Replacements in a minibinder against a ChsH2 zinc ribbon protein

The binder covers a long strip of the target, a bacterial ChsH2 rubredoxin-like zinc ribbon domain-containing protein. At one end, strands and a helix present mostly nonpolar side chains beside an arginine. From there the surface runs along a loop rich in proline, glycine and cysteine, with an exposed tyrosine. The starting design, an 82-residue minibinder, meets this surface mainly through its fourth helix and the loop leading into it.

Target sequence: MSAEMTGLWSVDSGTARLNGIRCSSCGLVLFPPQLYGCPACGAGPGELIPAALPAAGRLHSFAVVNLHPSHPTPYTILEVELDSGPLVRALAASNFDPRINDRVEGHEAQVDGTPQLVFERARVPLA

Starting binder sequence: GPVSDAELEAELRRLLRRIRAEPENAGAAVGDFFLKTPLAKSHVPKLEEAKRAAALPSPPPFFEQQAERIFEYFIKKLEKKQ

Folding the sequences together gives this model.
């Protein structure tokens, strides 16, 4: 069952991947996708190839949003440096206490009845 | 009247710097850009896609980031023309 396909991410057997693109001319990996052309080298849209990006990386930074004109607050946005390269912003899981350089992984969750891709600290063994 | 290509490039670079500095305010920054920057008709369709993405009511900022990826390409196009 592939009911979780949203255009920006896909879930397959419980594993989330980001639907990005890669420039075949210069190798830039980009997320979210746009199909106008490569912003690094200027290559045309024909050089932009779909790329499934693992939803995993390092927490680069975060911010708590305390006031928004149209969304319930507070919520935390994360900047995640994906292992595949792009720096992406994503919603934090509801009980996540972010620390810079945490390993983080994304999964689909229901947020106010809508599927969202959220990130939280990756499971690691306690040392 | 509409901003020139050079003015548009400068405004887009300014917008992206604001977003990088305060990512929690990205939606407001994109909104301000569209309110204050008169656009030539040839640019409107592509930038309207970015505007719609940034105005979506979703808490995850993926749609604002999609606008940013569009802006980055427009900067590249405008830069090359000059």
């Amino acid at each position: 069952m592939s009911a979780e396909m949203t255009g920006l991410w896909s879930v397959d057997s419980g594993t989330a991947r980001l639907n990005g693109i890669r420039c075949s001319s210069c190798g830039l990996v980009l997320f979210p996708p746009q199909l106008y052309g490569c912003p690094a080298c200027g290559a045309g849209p024909g050089e932009l190839i779909p790329a499934a990006l693992p939803a995993a990386g390092r927490l680069h930074s975060f911010a708590v949003v305390n006031l928004h004109p149209s969304h319930p607050t507070p919520y935390t946005i994360l900047e995640v440096e994906l292992d595949s390269g792009p720096l992406v912003r994503a919603l934090a899981a509801s009980n996540f206490d972010p620390r810079i350089n945490d390993r983080v992984e994304g999964h689909e969750a229901q947020v106010d009845g809508t599927p969202q891709l959220v990130f939280e600290r990756a499971r690691v063994p306690l040392a | 009247g509409p901003v020139s290509d050079a003015e548009l490039e400068a405004e887009l670079r300014r917008l992206l710097r604001r977003i990088r500095a305060e990512p929690e305010n990205a939606g407001a920054a994109v909104g301000d850009f569209f309110l204050k920057t008169p656009l030539a008709k040839s640019h409107v369709p592509k930038l309207e896609e970015a505007k719609r993405a940034a105005a979506l009511p979703s808490p995850p900022p993926f749609f604002e980031q999609q606008a940013e990826r569009i802006f980055e390409y427009f900067i590249k196009k405008l830069e090359k023309k000059q």

Every structure and every effect on binding described here is a computational prediction, not a measurement. Each mutant is made from the best design so far, called the parent sequence, and is compared with it.

1. The replacement is E to P at position 49, in the binder's third helix. Predicted affinity is far lower. E49 hydrogen bonds to target Y36 and rests against it, whereas the mutant cannot be placed on the target with confidence. Proline lacks a backbone amide hydrogen, so it probably disturbs the helix as well as removing the contact. The parent sequence keeps E49.

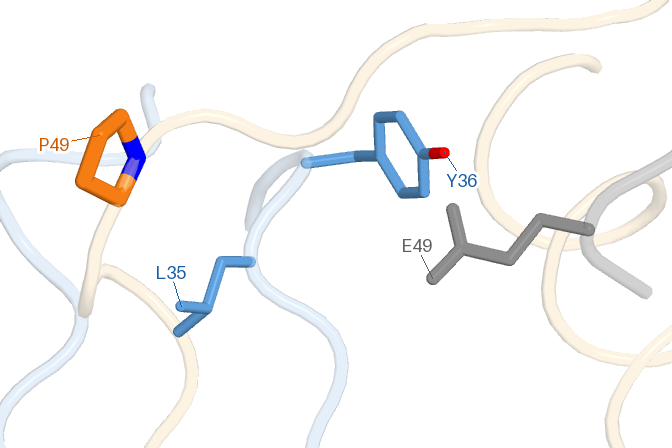
E to P at position 49 near target L35 and Y36, with the mutant laid onto the parent's pose, the old side chain gray, the new one orange and target residues blue. Only one of the repeated predictions is pictured each time, with dashes for its possible hydrogen bonds; the discussion ignores those that don't recur across predictions.

2. This mutant combines P to Y at position 23, in a loop, with I to M at position 70, in the fourth helix. The pair is predicted to be very damaging. In the parent sequence, P23 touches target R89 and I70 lies against target Q34 and Y36. The mutant has no reliable modelled placement, and the harm cannot be assigned to either replacement alone. Neither is kept.

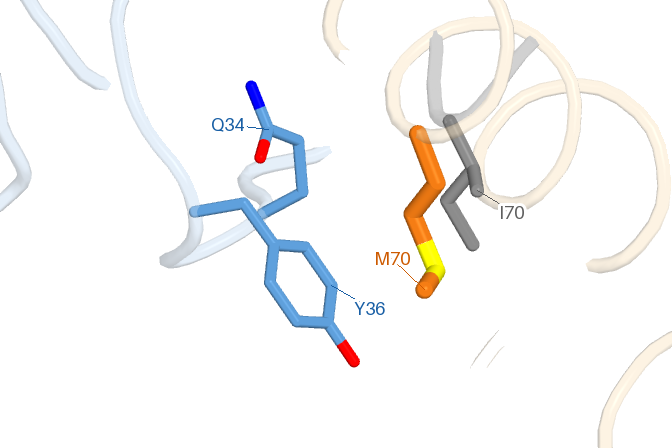
I to M at position 70, beside target Q34 and Y36.

3. With F to Y at position 63, early in the fourth helix, predicted affinity is higher. Either ring contacts target L8, but the binder shifts. Its L56 reaches target H68, while its P57 meets target I77 and forms a backbone hydrogen bond to Y75. Binder P23 leaves target R89, and target Y36 loses its contact with K46 and its hydrogen bond from E49. The benefit may come from this new seating more than from the added hydroxyl directly. Y63 enters the parent sequence.

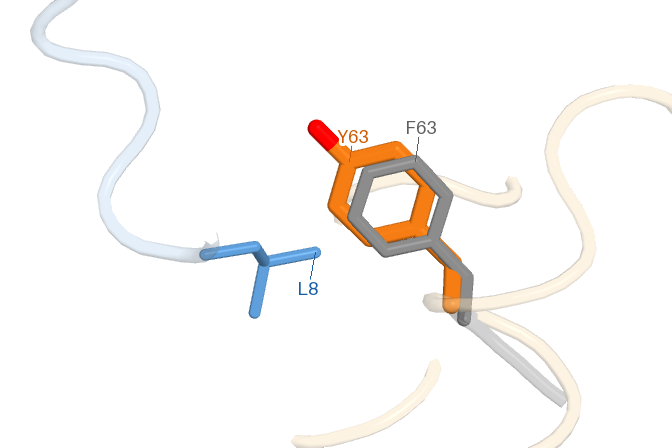
F to Y at position 63, beside target L8.

4. Q to N at position 66 shortens an amide side chain in the fourth helix. By the model, this mutant is much less likely to bind. Like glutamine, asparagine touches target P32 and hydrogen bonds to the backbone of P33. The binder moves, however, and L56 and P57 lose their hold on target H68, Y75 and I77, although binder P59 and E72 gain contacts. Keeping the same bond with a shorter side chain may pull the binder out of position. Q66 stays.

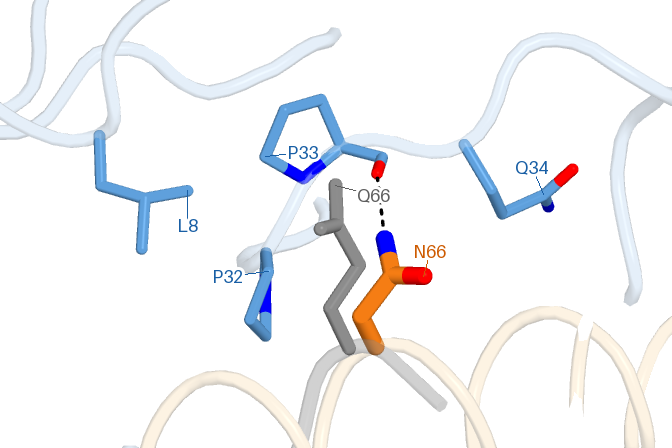
Q to N at position 66, with target L8, P32, P33 and Q34.

5. The mutant with I to V at position 70 has lower predicted affinity. Valine still meets target Q34 and Y36, but the pose changes, separating binder L56 and P57 from target H68, Y75 and I77. Hydrogen bonds gained from E49 to target Y36 and from K76 to the backbone of target A40 apparently do not compensate. Isoleucine's extra carbon may help set how the helix lies on the target loop. I70 is retained.

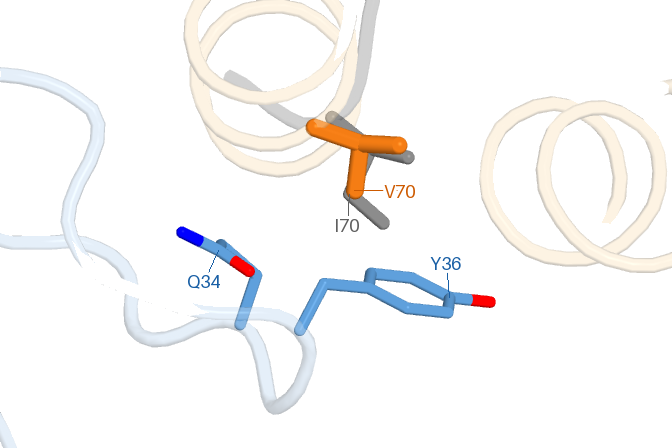
I to V at position 70, next to target Q34 and Y36.

6. E to K at position 68 reverses a charge on the fourth helix and is predicted to be damaging. E68 forms a salt bridge with target R89, while lysine puts a positive charge beside that arginine. Binder Q65 also loses its contacts with target L87 and V88, and binder S58 leaves target H71. Exchanging attraction for repulsion is the likely cause. The parent sequence is unchanged.

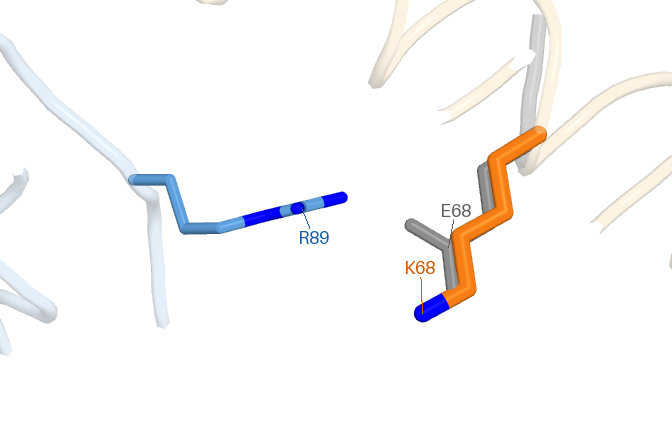
E to K at position 68, with target R89.

7. Farther along the same helix, the replacement is F to L at position 74. Predicted affinity falls sharply. F74 lies against target Y36, and with leucine no dependable arrangement of the complex emerges. Since leucine is also nonpolar, the size or flat shape of the ring seems to matter. F74 remains.

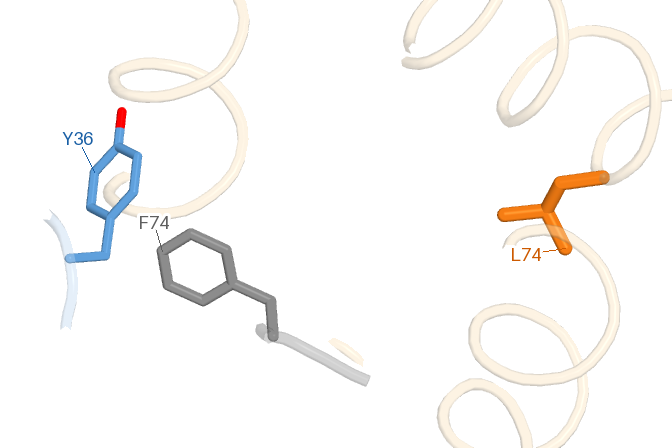
F to L at position 74 near target Y36, with the mutant laid onto the parent's pose.

8. R to N at position 69 comes together with K to L at position 80, both in the fourth helix. The combination is predicted to be advantageous. R69 hydrogen bonds to the backbone of target F31 and L87, whereas N69 bonds to the backbone of P32 and rests on L30. K80 has no lasting partner, and L80 only grazes target C41 and G42. Binder Y63 also gains contact with target M5. A compact amide may suit this stretch of backbone, but the two effects cannot be separated. Both replacements are carried forward.

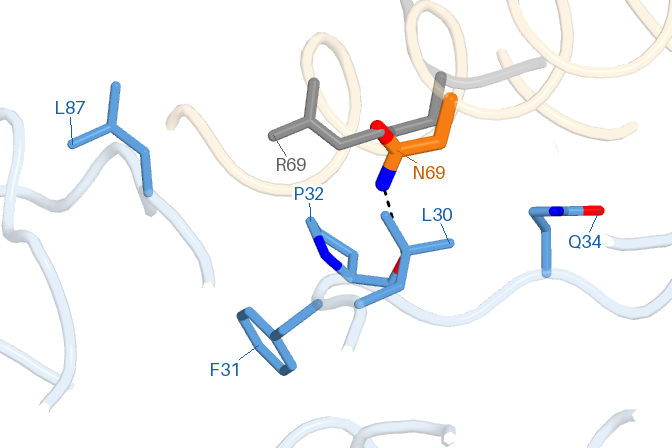
R to N at position 69, among target L30, F31, P32, Q34 and L87.

9. A mutant carrying F to V at position 62 and E to Y at position 68 is less likely to bind, by the model. At the start of the fourth helix, F62 sits among target L8, W9, F31, A90 and L117, and valine no longer reaches A90 or L117. Y68 gives up the salt bridge to target R89 without finding a stable substitute, and binder Y73 loses target C38. Either replacement could account for the decline, and both are dropped.

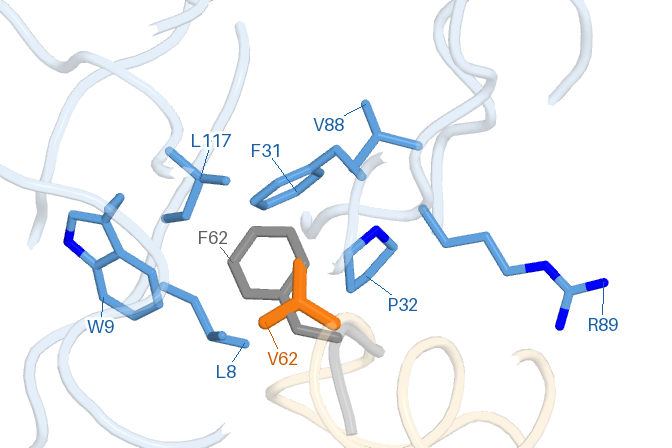
F to V at position 62, with target residues including L8, W9, F31 and L117.

10. F to Y at position 62 is predicted to be tolerated, with about the same affinity. Tyrosine keeps target L8 and W9 but not F31, A90 or L117, and binder Y63 loses target M5. These losses do not explain the even outcome, though an aromatic ring against L8 and W9 may be sufficient. The parent sequence keeps F62.

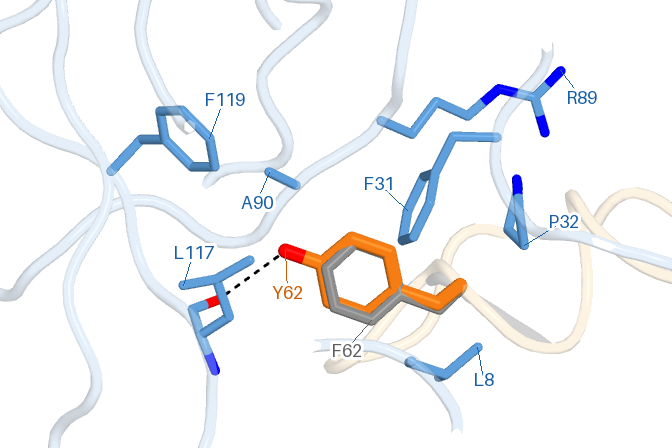
F to Y at position 62, with target residues including L8, F31, A90 and L117.

11. Here P to A at position 61, in the loop before the fourth helix, is paired with L to K at position 80. Predicted affinity is much lower. P61 contacts target I77, R89 and A90; alanine loses A90, and lysine gives up leucine's faint touch on target C41 and G42. Binder P57, P60 and Y63 also part from target I77, Q116 and M5, respectively. A loop loosened by the loss of proline is a plausible cause, but position 80 may contribute. Neither replacement is adopted.

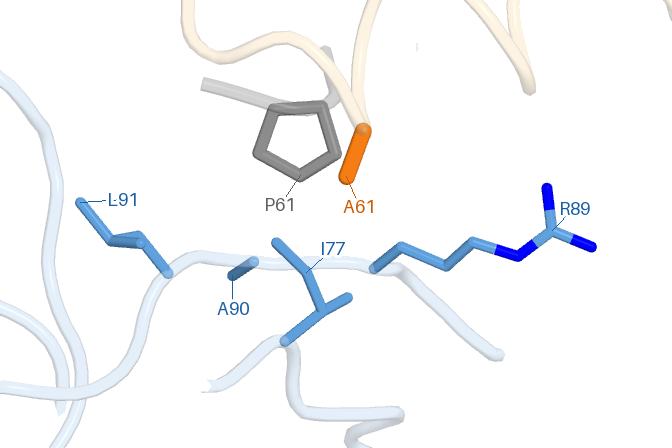
P to A at position 61, beside target I77, R89, A90 and L91.

12. The replacement F to D at position 74 is predicted to be severely damaging. A small, charged side chain takes the place of the ring that meets target Y36, and the binder's position becomes uncertain. Together with the leucine mutant, this suggests a need for a large aromatic side chain here. F74 stays.

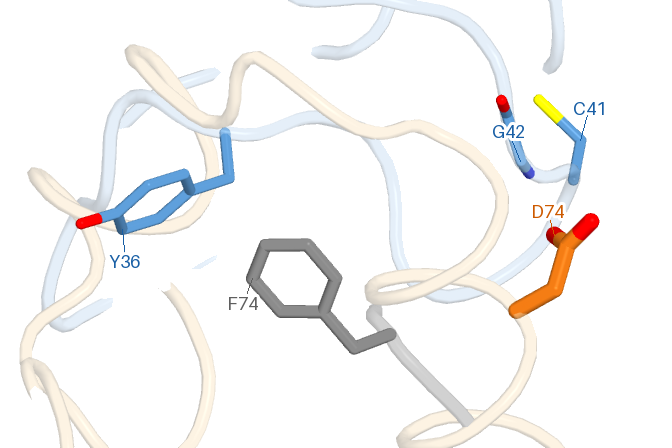
F to D at position 74 near target Y36, C41 and G42, with the mutant laid onto the parent's pose.

13. With Y to M at position 73, in the fourth helix, the model makes binding far less likely. Y73 spreads over target Y36, G37, C38, P39 and G42. Methionine keeps G37 and P39 and adds Q34 but loses the rest, and binder N69 loses its hydrogen bond to target P32. A broad ring probably covers this glycine- and proline-rich loop better than a thin, flexible chain. Y73 is retained.

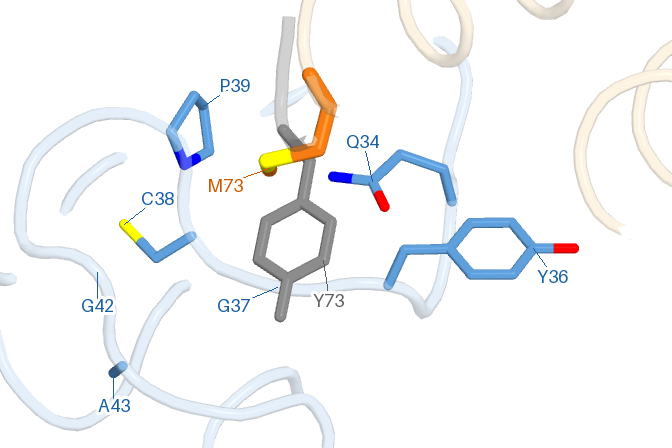
Y to M at position 73, along target Q34, Y36, G37, C38, P39 and G42.

14. K to Q at position 76, a helical turn farther on, leaves predicted affinity essentially unchanged. K76 lies along target P39, A40 and C41 and hydrogen bonds to the A40 backbone, while glutamine bonds to the P39 backbone. Binder F62 gains target L18, as Y63 and Y73 lose target M5 and C38. A long hydrogen bond donor seems adequate with or without a charge. The parent sequence keeps K76.

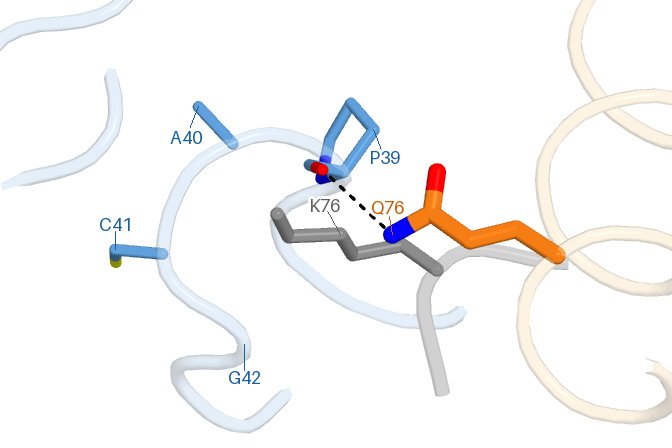
K to Q at position 76, with target P39, A40, C41 and G42.

15. E to N at position 72 removes a negative charge from the fourth helix. The mutant is more likely to bind, by the model. Both side chains merely brush target P39, and no contact changes elsewhere, so the contacts do not explain the gain. N72 joins the parent sequence.

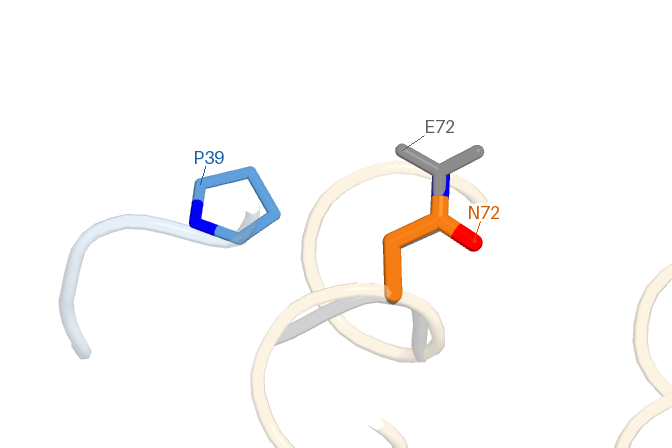
E to N at position 72, near target P39.

16. For N to A at position 69, predicted affinity is far lower. N69 rests on target L30 and hydrogen bonds to the P32 backbone, and alanine does neither. Farther along the helix, Y73 loses target G42 and K76 loses target P39 and its bond to A40, although binder S58, F62 and Y63 gain contacts. Arginine and asparagine both bond to the target backbone from here, which suggests that such a link steadies the helix. N69 remains.

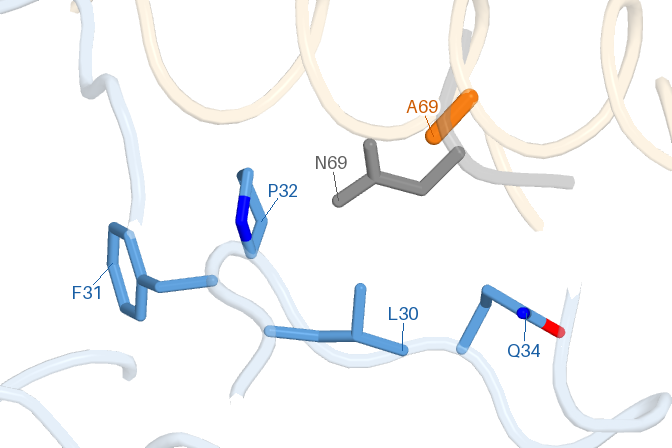
N to A at position 69, with target L30, F31, P32 and Q34.

17. In the loop before the fourth helix, P to F at position 57 is predicted to be tolerated, with no clear gain or loss. The backbone hydrogen bond to target Y75 survives, while the side chain exchanges target I77 for R89. Binder S58 adds a hydrogen bond to target H68. The position may be permissive because its bond comes from the main chain. P57 is kept.

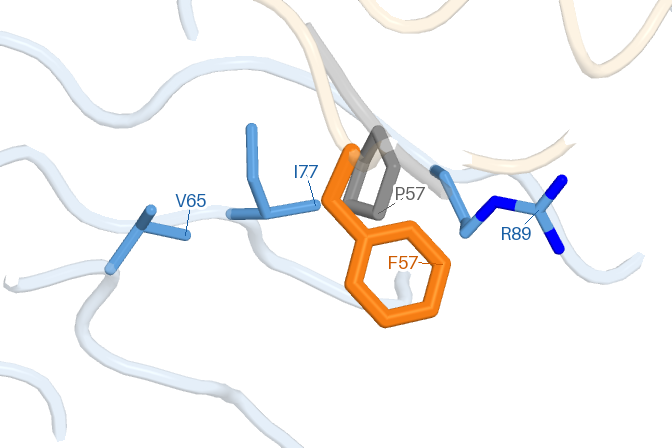
P to F at position 57, near target V65, I77 and R89.

18. The replacement is G to D at position 31, in the binder's second helix, and predicted affinity is lower. Glycine scarcely reaches target Y36, whereas aspartate lies against it and forms a hydrogen bond. The added contacts do not explain the decline, though shielding a carboxylate from water may cost more than the bond returns. The parent sequence keeps G31.

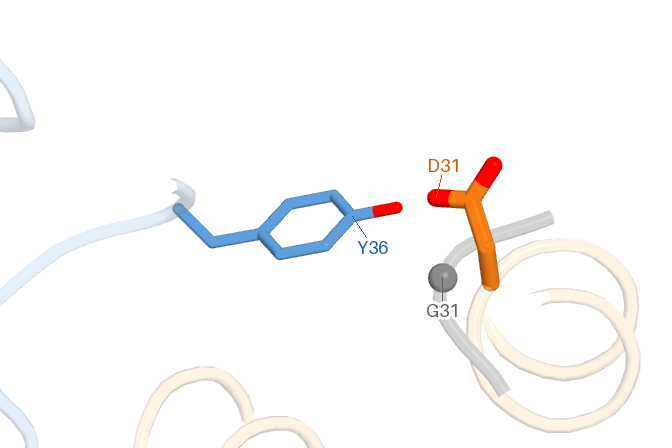
G to D at position 31, beside target Y36.

19. F to S at position 62 is predicted to be highly damaging. Serine holds none of the ring's contacts with target L8, W9, F31, A90 and L117. The binder shifts, and its P57, N69 and K76 lose their packing against target I77, L30 and A40, respectively. Taken with the tyrosine and valine mutants, this suggests that a bulky ring anchors this end of the helix. The replacement is not kept.

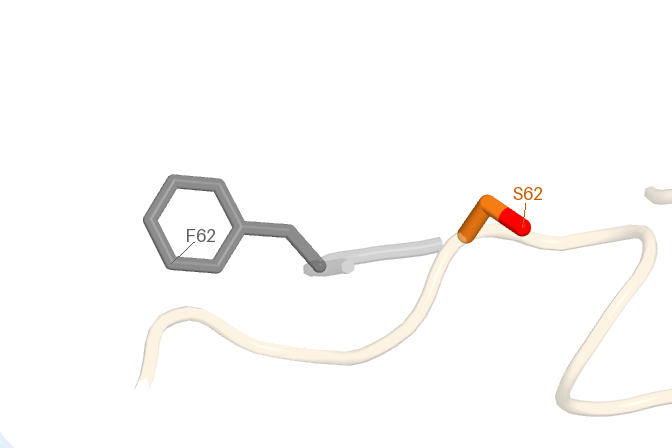
F to S at position 62, with the parent binder laid onto the mutant's pose and no target residues drawn.

The best design overall is mutant 15. It carries F to Y at position 63, R to N at position 69, E to N at position 72 and K to L at position 80. Its predicted affinity is far higher than that of the starting design, and its interface is modelled with confidence.

Final binder sequence: GPVSDAELEAELRRLLRRIRAEPENAGAAVGDFFLKTPLAKSHVPKLEEAKRAAALPSPPPFYEQQAENIFNYFIKKLELKQ

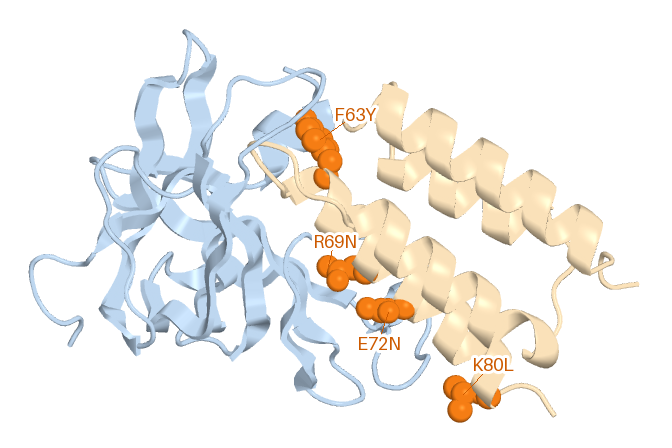
The whole final complex, with the target pale blue, the binder pale orange and the side chains that differ from the start shown as orange spheres.

Against this target, the predictions favor a helix with aromatic anchors at both ends of its contact face. Binder position 62 takes phenylalanine or tyrosine against the nonpolar patch around target L8 and W9. At the other end, binder Y73 and F74, supported by I70, cover the target loop around Y36. Between the anchors, the predictions favor amides that reach the target backbone, glutamine at 66 and asparagine at 69, and glutamate at 68 opposite target R89. Lysine or glutamine serves at 76.

The binder's proline-rich loop extends the interface over target Y75 and I77 and accepts phenylalanine at 57. Y63 and N72 are each favored although neither is a main contact in the final complex, while support for P61 and L80 comes only from paired replacements. The predictions argue against removing the rings at 62, 73 or 74, shortening Q66, N69 or I70, placing a positive charge beside target R89, and putting proline at 49 or aspartate at 31.